# Designing a minibinder for a bacterial DUF4087 protein

Our target is a bacterial DUF4087 domain-containing protein.

Target sequence: MATSRPTAPQPPVQPQSPPQPIAQTSTSFETRCGWFSNPTPGNISLYDADREWIIGVQGGHQVATDWDWPNFAPDQWVVTNVGSYGYGCACMDVRTNPATGTINDIRNVRAQAIAICQQDPALNRWANLFP

Starting binder: NLLELLREIYRIFREMKEAYKKNILLNPNPKEEEEEKAKEIFEEYAKRAKKVLRKMGYEVSNREVVRFYMLYMKYGGEEAFIEKLAEALRKR

Predicted structure:
């Protein structure tokens, strides 16, 4: 029997919000890289060089479209809470709303070695939250 | 006093982690009912944490509660957490 691999939490089943009006400040996908954080169910963010981008927060914004969780290897994910909740380093293609700091669409989420985020000086502002 | 309130937030987050542990670890692949349980846990403990923070003069969002819980998880000792939480509140 293969042992279950320690994996990042499955993407939370997101509550369906009313359709969002198309009033985005970004209309094309852009690549963003940084700390991918899922400390609790339904609370997911990407912390990059610019800011925290909210993928989901309980009681607020949730990405409405389906997106695929990357396969984080065991050395690419740090468990900080119970189960598989924690953080990793990732790149993803996203559409953002900079006025609200939210991500509205996600694709191509790619796991990276933790060291890439640890050694990126542009991410030093987040050191109090991550290694 | 302020120190007591900071320690109360620490205890709230400790209980929150225990609630997740009891309810989420038993169901690692949640169905709709388990998603609702996770929402209930967050809402209950976030509400309690916000009440204490309001006594300290801070009105915070759910996003900020998540960030403070992340500090709890990183700085798992009470004194270290209290120091980092106080620092984060001053920098708001």
């Amino acid at each position: 029997m293969a042992t279950s691999r320690p994996t990042a939490p499955q993407p939370p089943v997101q509550p369906q919000s009313p359709p969002q009006p198309i009033a985005q400040t970004s209309t094309s996908f852009e690549t963003r890289c940084g700390w991918f954080s899922n400390p609790t169910p339904g609370n997911i963010s990407l912390y990059d060089a610019d800011r925290e981008w909210i993928i989901g927060v309980q009681g607020g914004h949730q990405v409405a479209t389906d997106w695929d969780w990357p396969n984080f290897a065991p050395d690419q994910w740090v468990v900080t809470n119970v189960g598989s909740y924690g953080y990793g380093c990732a790149c993803m293609d996203v559409r953002t709303n900079p006025a609200t700091g939210t991500i509205n669409d996600i694709r191509n989420v790619r796991a990276q070695a933790i060291a890439i985020c640890q050694q990126d000086p542009a991410l030093n502002r987040w050191a109090n939250l991550f290694p | 006093n302020l120190l007591e309130l900071l320690r109360e937030i620490y205890r709230i987050f400790r209980e929150m982690k225990e609630a997740y542990k009891k309810n989420i670890l038993l169901n690692p692949n949640p169905k709709e009912e388990e998603e609702e349980k996770a929402k209930e846990i967050f809402e209950e403990y976030a509400k309690r944490a916000k009440k204490v923070l309001r006594k300290m003069g801070y009105e915070v969002s759910n996003r900020e509660v998540v960030r403070f819980y992340m500090l709890y998880m990183k700085y798992g000792g009470e004194e270290a957490f209290i120091e980092k939480l106080a620092e984060a509140l001053r920098k708001r």

Every structure and every effect on binding described here comes from computational prediction, and none from a laboratory measurement.

## The third helix and the patch around target Val82

We begin with Lys17Asn/Met70Phe/Lys74Asn, which ranks far worse than the starting design, our first reference. In the reference, binder Lys17 on helix 1 rests against target Val82. On helix 3, Met70 nestles among target Pro39, Tyr47, Leu129 and Phe130, while Lys74 hydrogen-bonds to the target backbone at Ala127 and Phe130. The mutant cannot be placed reliably on the target, and we cannot tell which edit is responsible.

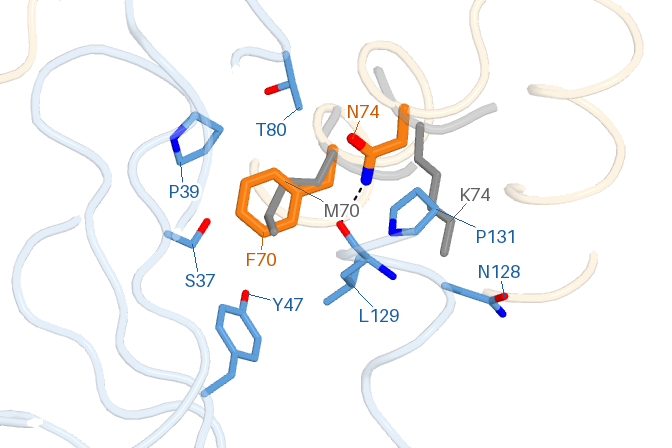
Met70Phe/Lys74Asn, with old side chains gray, new ones orange, and target residues, including Pro39, Tyr47 and Leu129, blue. Only one of the repeated predictions is pictured each time, with dashes for its possible hydrogen bonds; the text goes by what most predictions agree on, which may be fewer bonds.

Met73Leu, alone on helix 3, is expected to be a much stronger binder and becomes the reference. Methionine touches target Pro39, Thr80 and Asn81; leucine keeps only the latter two, and binder Arg67 picks up target Trp126. Perhaps the shorter, less flexible leucine fits more easily, though the contacts hardly explain so large a gain.

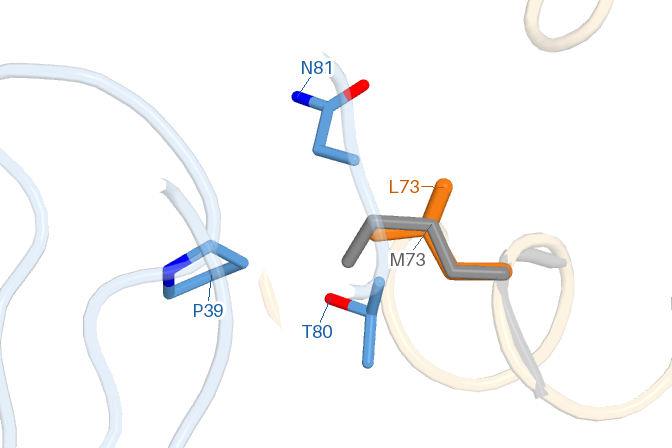
Met73Leu beside target Pro39, Thr80 and Asn81.

On helix 1, Lys21Glu ranks far worse. Either side chain lies against target Val82, but the charge is reversed and distant contacts change: binder Tyr69 stops packing against target Asn81, and Lys74 trades its backbone hydrogen bond at target Phe130 for one at Asn128. The new charge may disturb how the whole binder sits.

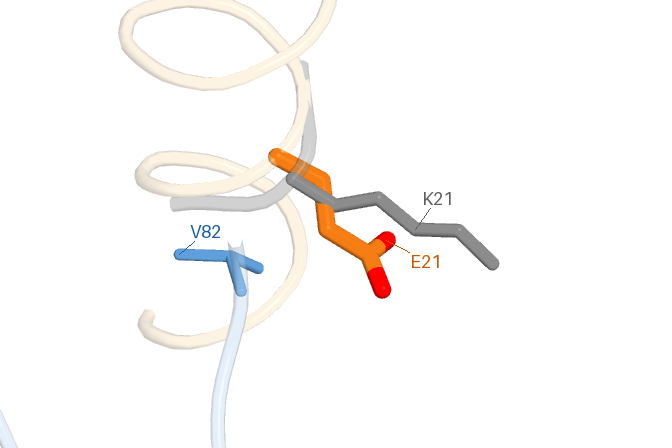
Lys21Glu next to target Val82.

Glu34Phe/Arg63Pro/Leu71Ile ranks better, so these edits join Leu73 in the reference. On helix 2, Phe34 reaches target Pro41, where glutamate has no lasting contact. Near the start of helix 3, where proline is usually tolerated, Pro63 lies against target Ile54 and Val57. It gives up arginine's salt bridge to target Glu52, but also removes a positive charge from beside target Arg51. Farther along, Ile71 keeps target Leu129 and lets go of Asn128. Less repulsion and more nonpolar contact could both help, but we cannot separate them.

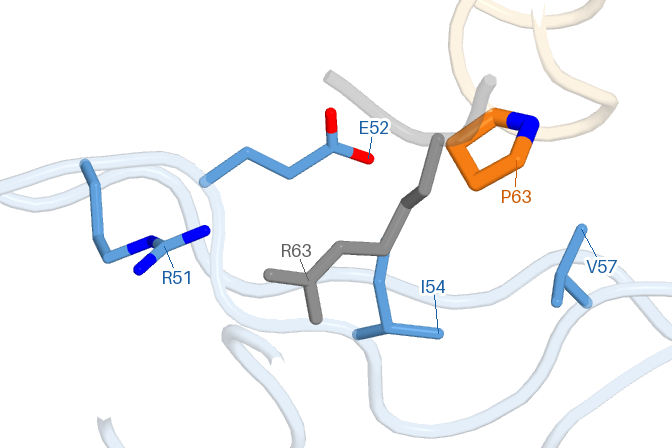
Arg63Pro among target Arg51, Glu52, Ile54 and Val57.

## Around target Thr40 and Gln58

Val66Gln is expected to be a much weaker binder. This helix 3 valine sits against target Asn43. Glutamine keeps that contact, reaches target Pro39 and hydrogen-bonds to Thr40. Notice that extra contacts need not help: enclosing a larger, polar group may cost more than the bond repays.

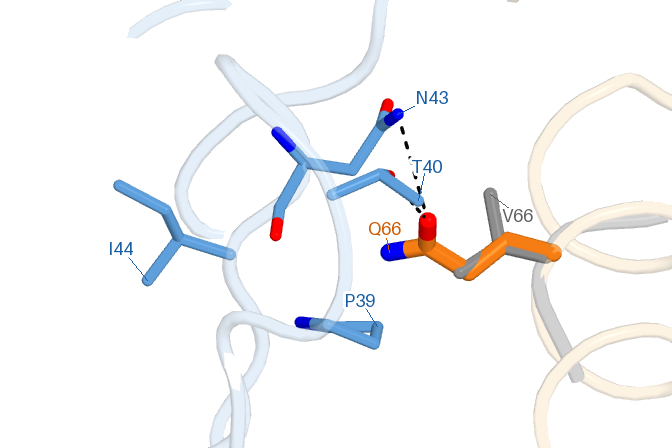
Val66Gln with target Pro39, Thr40, Asn43 and Ile44.

Ile9Val/Tyr20Phe/Lys21Glu, all on helix 1, ranks worse. Position 9 stays off the target. Without its hydroxyl, the ring at 20 keeps target Thr40 but exchanges Pro41 for Val82. Binder Glu21 still touches that valine, while Lys17 loses it. Having seen Lys21Glu alone, we may suspect it again, which leaves the effect of Tyr20Phe open.

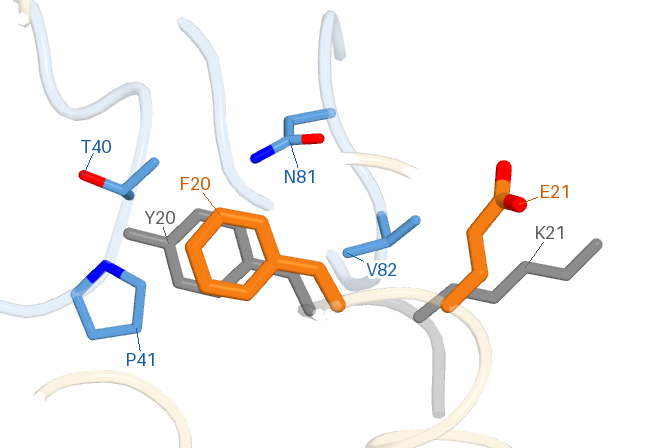
Tyr20Phe/Lys21Glu facing target Thr40, Pro41, Asn81 and Val82.

With Phe42Gln/Leu73Tyr/Lys74Arg, the design ranks far worse. These edits take away the helix 2 ring that meets target Gln58, enlarge the side chain beside target Thr80 and Asn81, and replace the lysine bonded to the target backbone. No dependable arrangement of the complex emerges, so we have no new contacts to interpret.

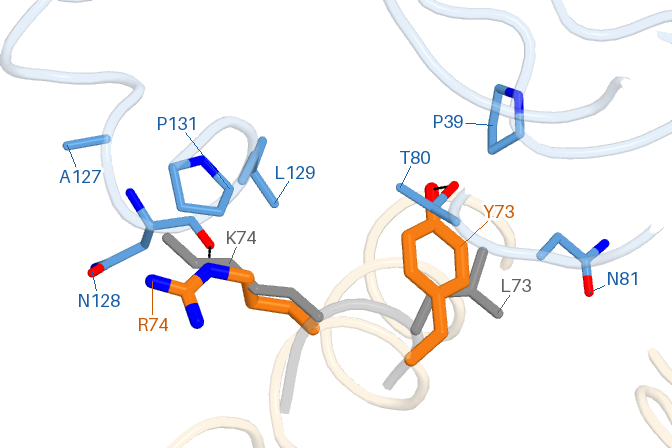
Leu73Tyr/Lys74Arg with target residues including Thr80, Asn81, Ala127 and Leu129.

Phe42Tyr adds only a hydroxyl, and it is expected to be a weaker binder. Both rings lean on target Gln58, so the contacts offer no explanation. Possibly the hydroxyl sheds water without finding a partner.

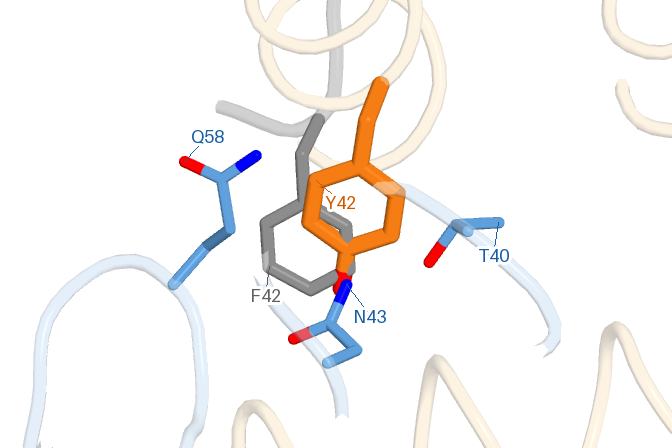
Phe42Tyr near target Thr40, Asn43 and Gln58.

## The edges at target Leu129 and Pro41

Leu25Ile/Ile71His/Ala88Thr ranks worse. Position 25 on helix 1 makes no stable contact either way, and 88 on helix 4 loses only a faint brush with target Asn128. His71 still meets target Leu129, but binder Lys74 leaves that leucine and moves a backbone bond from target Ala127 to Asn128. Binder Arg67 also loses target Tyr47. A polar ring may suit this nonpolar spot poorly, although that edit is not isolated.

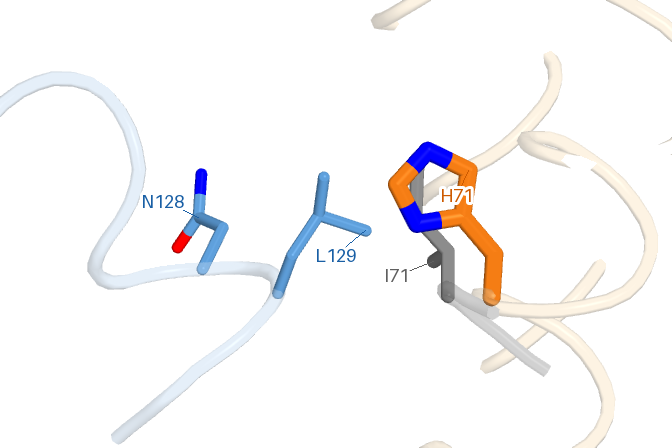
Ile71His beside target Asn128 and Leu129.

Leu25Ser/Asn29Tyr/Phe34Leu ranks about level with the reference, which we keep. Ser25 grazes target Val82 and Gly83, and loop position 29 stays clear of the target. Leu34 gives up the contact with target Pro41, and binder Ile24 comes away from Val82. This suggests that the ring at 34 is dispensable, unless the other edits compensate.

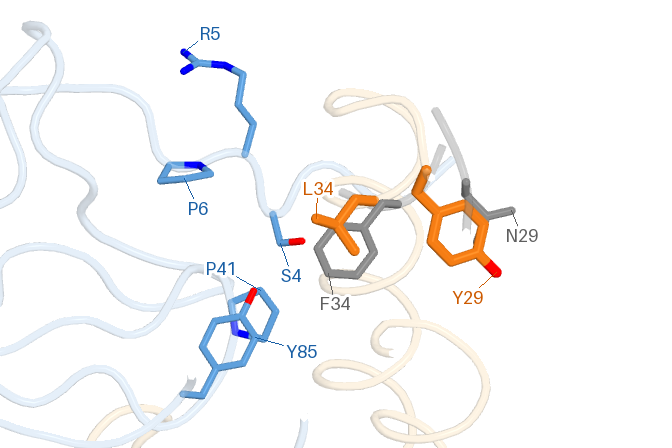
Asn29Tyr/Phe34Leu with target Ser4, Arg5, Pro6, Pro41 and Tyr85.

Lys39Tyr, on helix 2, leaves the ranking essentially unchanged and is not carried forward. Lysine touches only target Gln58. Tyrosine adds target Pro41 and Gly42, plus a backbone hydrogen bond with Gln58. Once more, a busier interface brings no predicted gain.

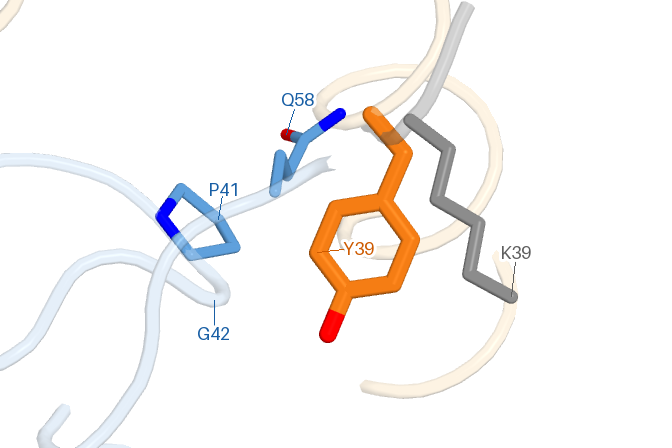
Lys39Tyr alongside target Pro41, Gly42 and Gln58.

Leu26Val/Phe34Met/Val66Met is expected to be a weaker binder. Position 26 on helix 1 has no settled target contact, and Met34 loses target Pro41, which binder Ile24 now touches. Met66 spreads from target Asn43 to Pro39 and Thr40, much as glutamine does. Since losing Phe34 can be tolerated, the likelier problem is too much bulk at 66, polar or not.

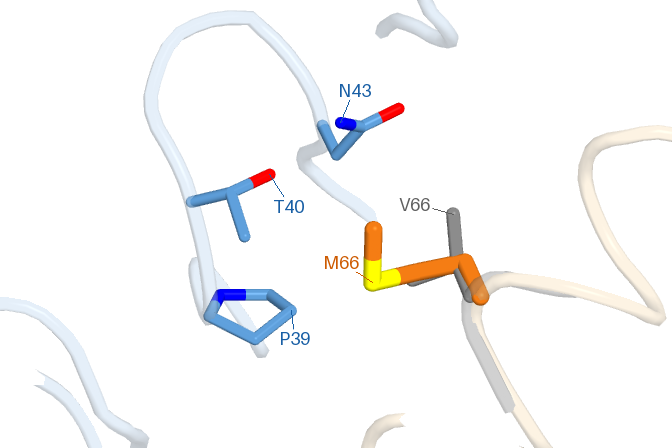
Val66Met against target Pro39, Thr40 and Asn43.

Lys39Ser ranks about the same, and the reference stands. The short serine only skims target Gln58, so lysine's fuller contact and its charge appear to contribute little.

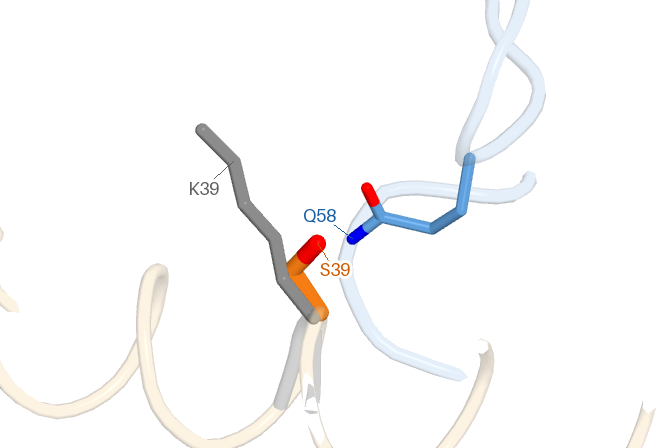
Lys39Ser opposite target Gln58.

## The ends of the third helix and the Gln58 contact

Lys74Leu ranks far worse. Leucine has no side-chain amine to offer the backbone of target Ala127 and Phe130. The binder settles in a different position, with Leu74 against target Trp69, while binder Tyr69 loses target Asn81 and Arg67 loses target Tyr47. We can infer that the lysine helps hold helix 3 in place.

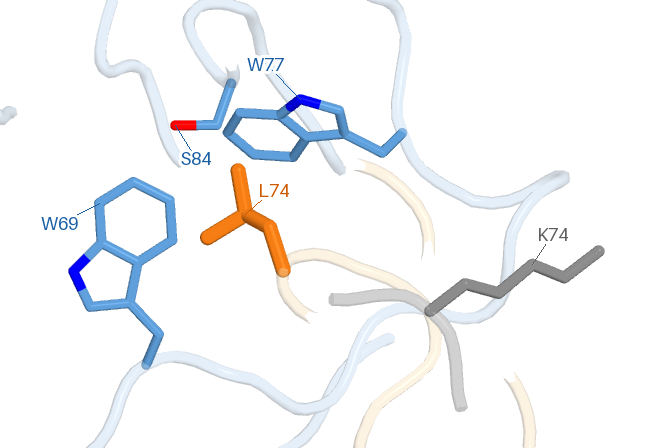
Lys74Leu with target Trp69, Trp77 and Ser84, the old binder superimposed on the new pose.

Lys39Tyr/Pro63Gln/Tyr75Thr is expected to be a weaker binder. Tyr39 repeats the contacts it makes alone, where it is neutral. Gln63 keeps target Ile54 and hydrogen-bonds to Glu52, but loses Val57. In the loop after helix 3, Thr75 drops tyrosine's contact with target Asn128. Binder Lys74 again swaps target Ala127 for Asn128, and Arg67 leaves target Tyr47. The cost probably lies at 63, 75 or both.

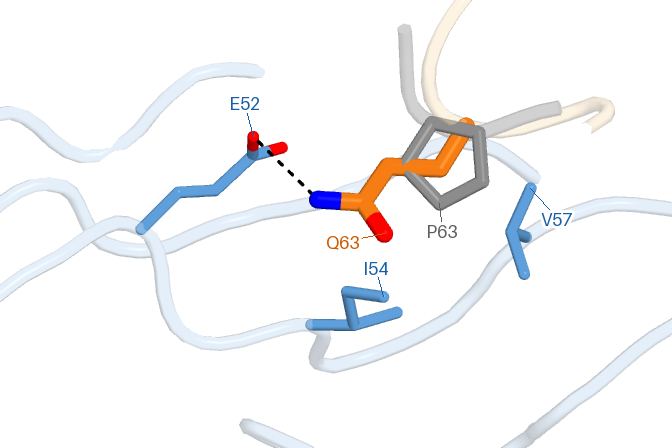
Pro63Gln near target Glu52, Ile54 and Val57.

Lys39Gln ranks on a par with the reference, so lysine stays. Glutamine rests on target Gln58 as lysine does, another sign that this position accepts varied chemistry.

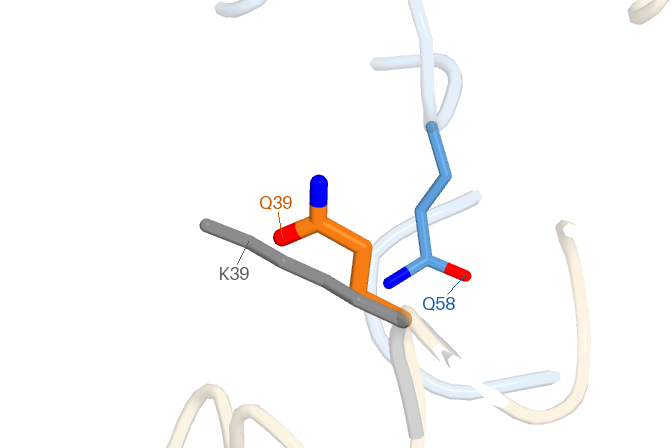
Lys39Gln beside target Gln58.

Phe34Leu/Glu35His/Leu73Lys ranks far worse. On helix 2, Leu34 loses target Pro41, and His35 just reaches Gln58, where glutamate makes no regular contact. Lys73 stays against target Asn81 but replaces packing on Thr80 with a hydrogen bond to its backbone. Meanwhile binder Lys74 loses its bond to target Phe130, and Lys17 and Arg67 lose target Val82 and Tyr47, respectively. A long, charged side chain at 73 is a plausible cause, though it does not arrive alone.

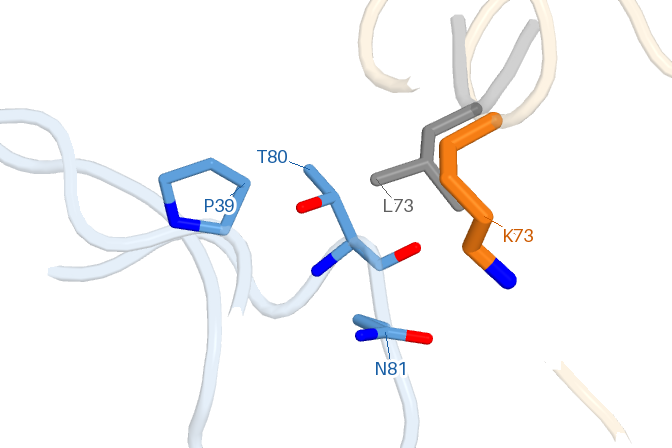
Leu73Lys with target Pro39, Thr80 and Asn81.

## The interface as a whole

The best design carries Glu34Phe/Arg63Pro/Leu71Ile/Met73Leu. It is expected to be a much stronger binder than the start, and its interface is predicted with confidence.

Its sequence: NLLELLREIYRIFREMKEAYKKNILLNPNPKEEFEEKAKEIFEEYAKRAKKVLRKMGYEVSNPEVVRFYMIYLKYGGEEAFIEKLAEALRKR

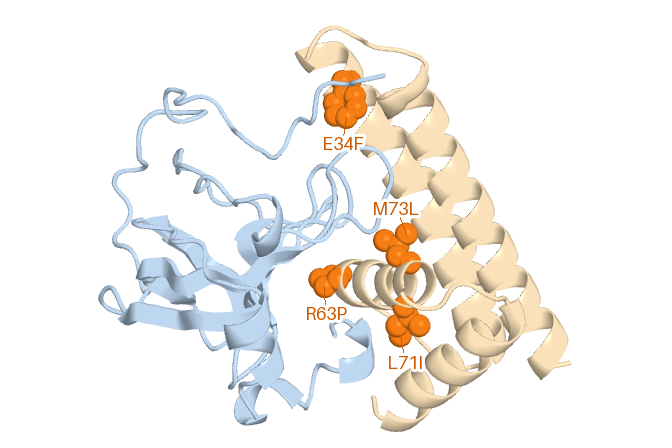
The whole final complex, with the target pale blue, the binder pale orange, and side chains that differ from the start as orange spheres.

So what does this target want? The predictions favor an interface carried by binder helix 3. The clearest evidence, from single edits, supports compact, nonpolar valine at 66, leucine at 73 against target Thr80 and Asn81, and lysine at 74 to bond with the target backbone. Around them, binder Met70 fills a hydrophobic patch, Asn62 and Tyr69 hydrogen-bond to target Gln58 and Asn81, and Arg67 pairs with target Glu52, though none is tested alone. Nonpolar Pro63 and Ile71 are favored only as part of a group.

On the flanking helices, the predictions favor lysine at 21 and phenylalanine at 42, while 39 is permissive and 34 appears to be. They argue against glutamate at 21, a hydroxyl on the ring at 42, larger side chains at 66, replacing the lysine at 74, and probably bulk or charge at 73. They also give no reason to add a contact or hydrogen bond for its own sake.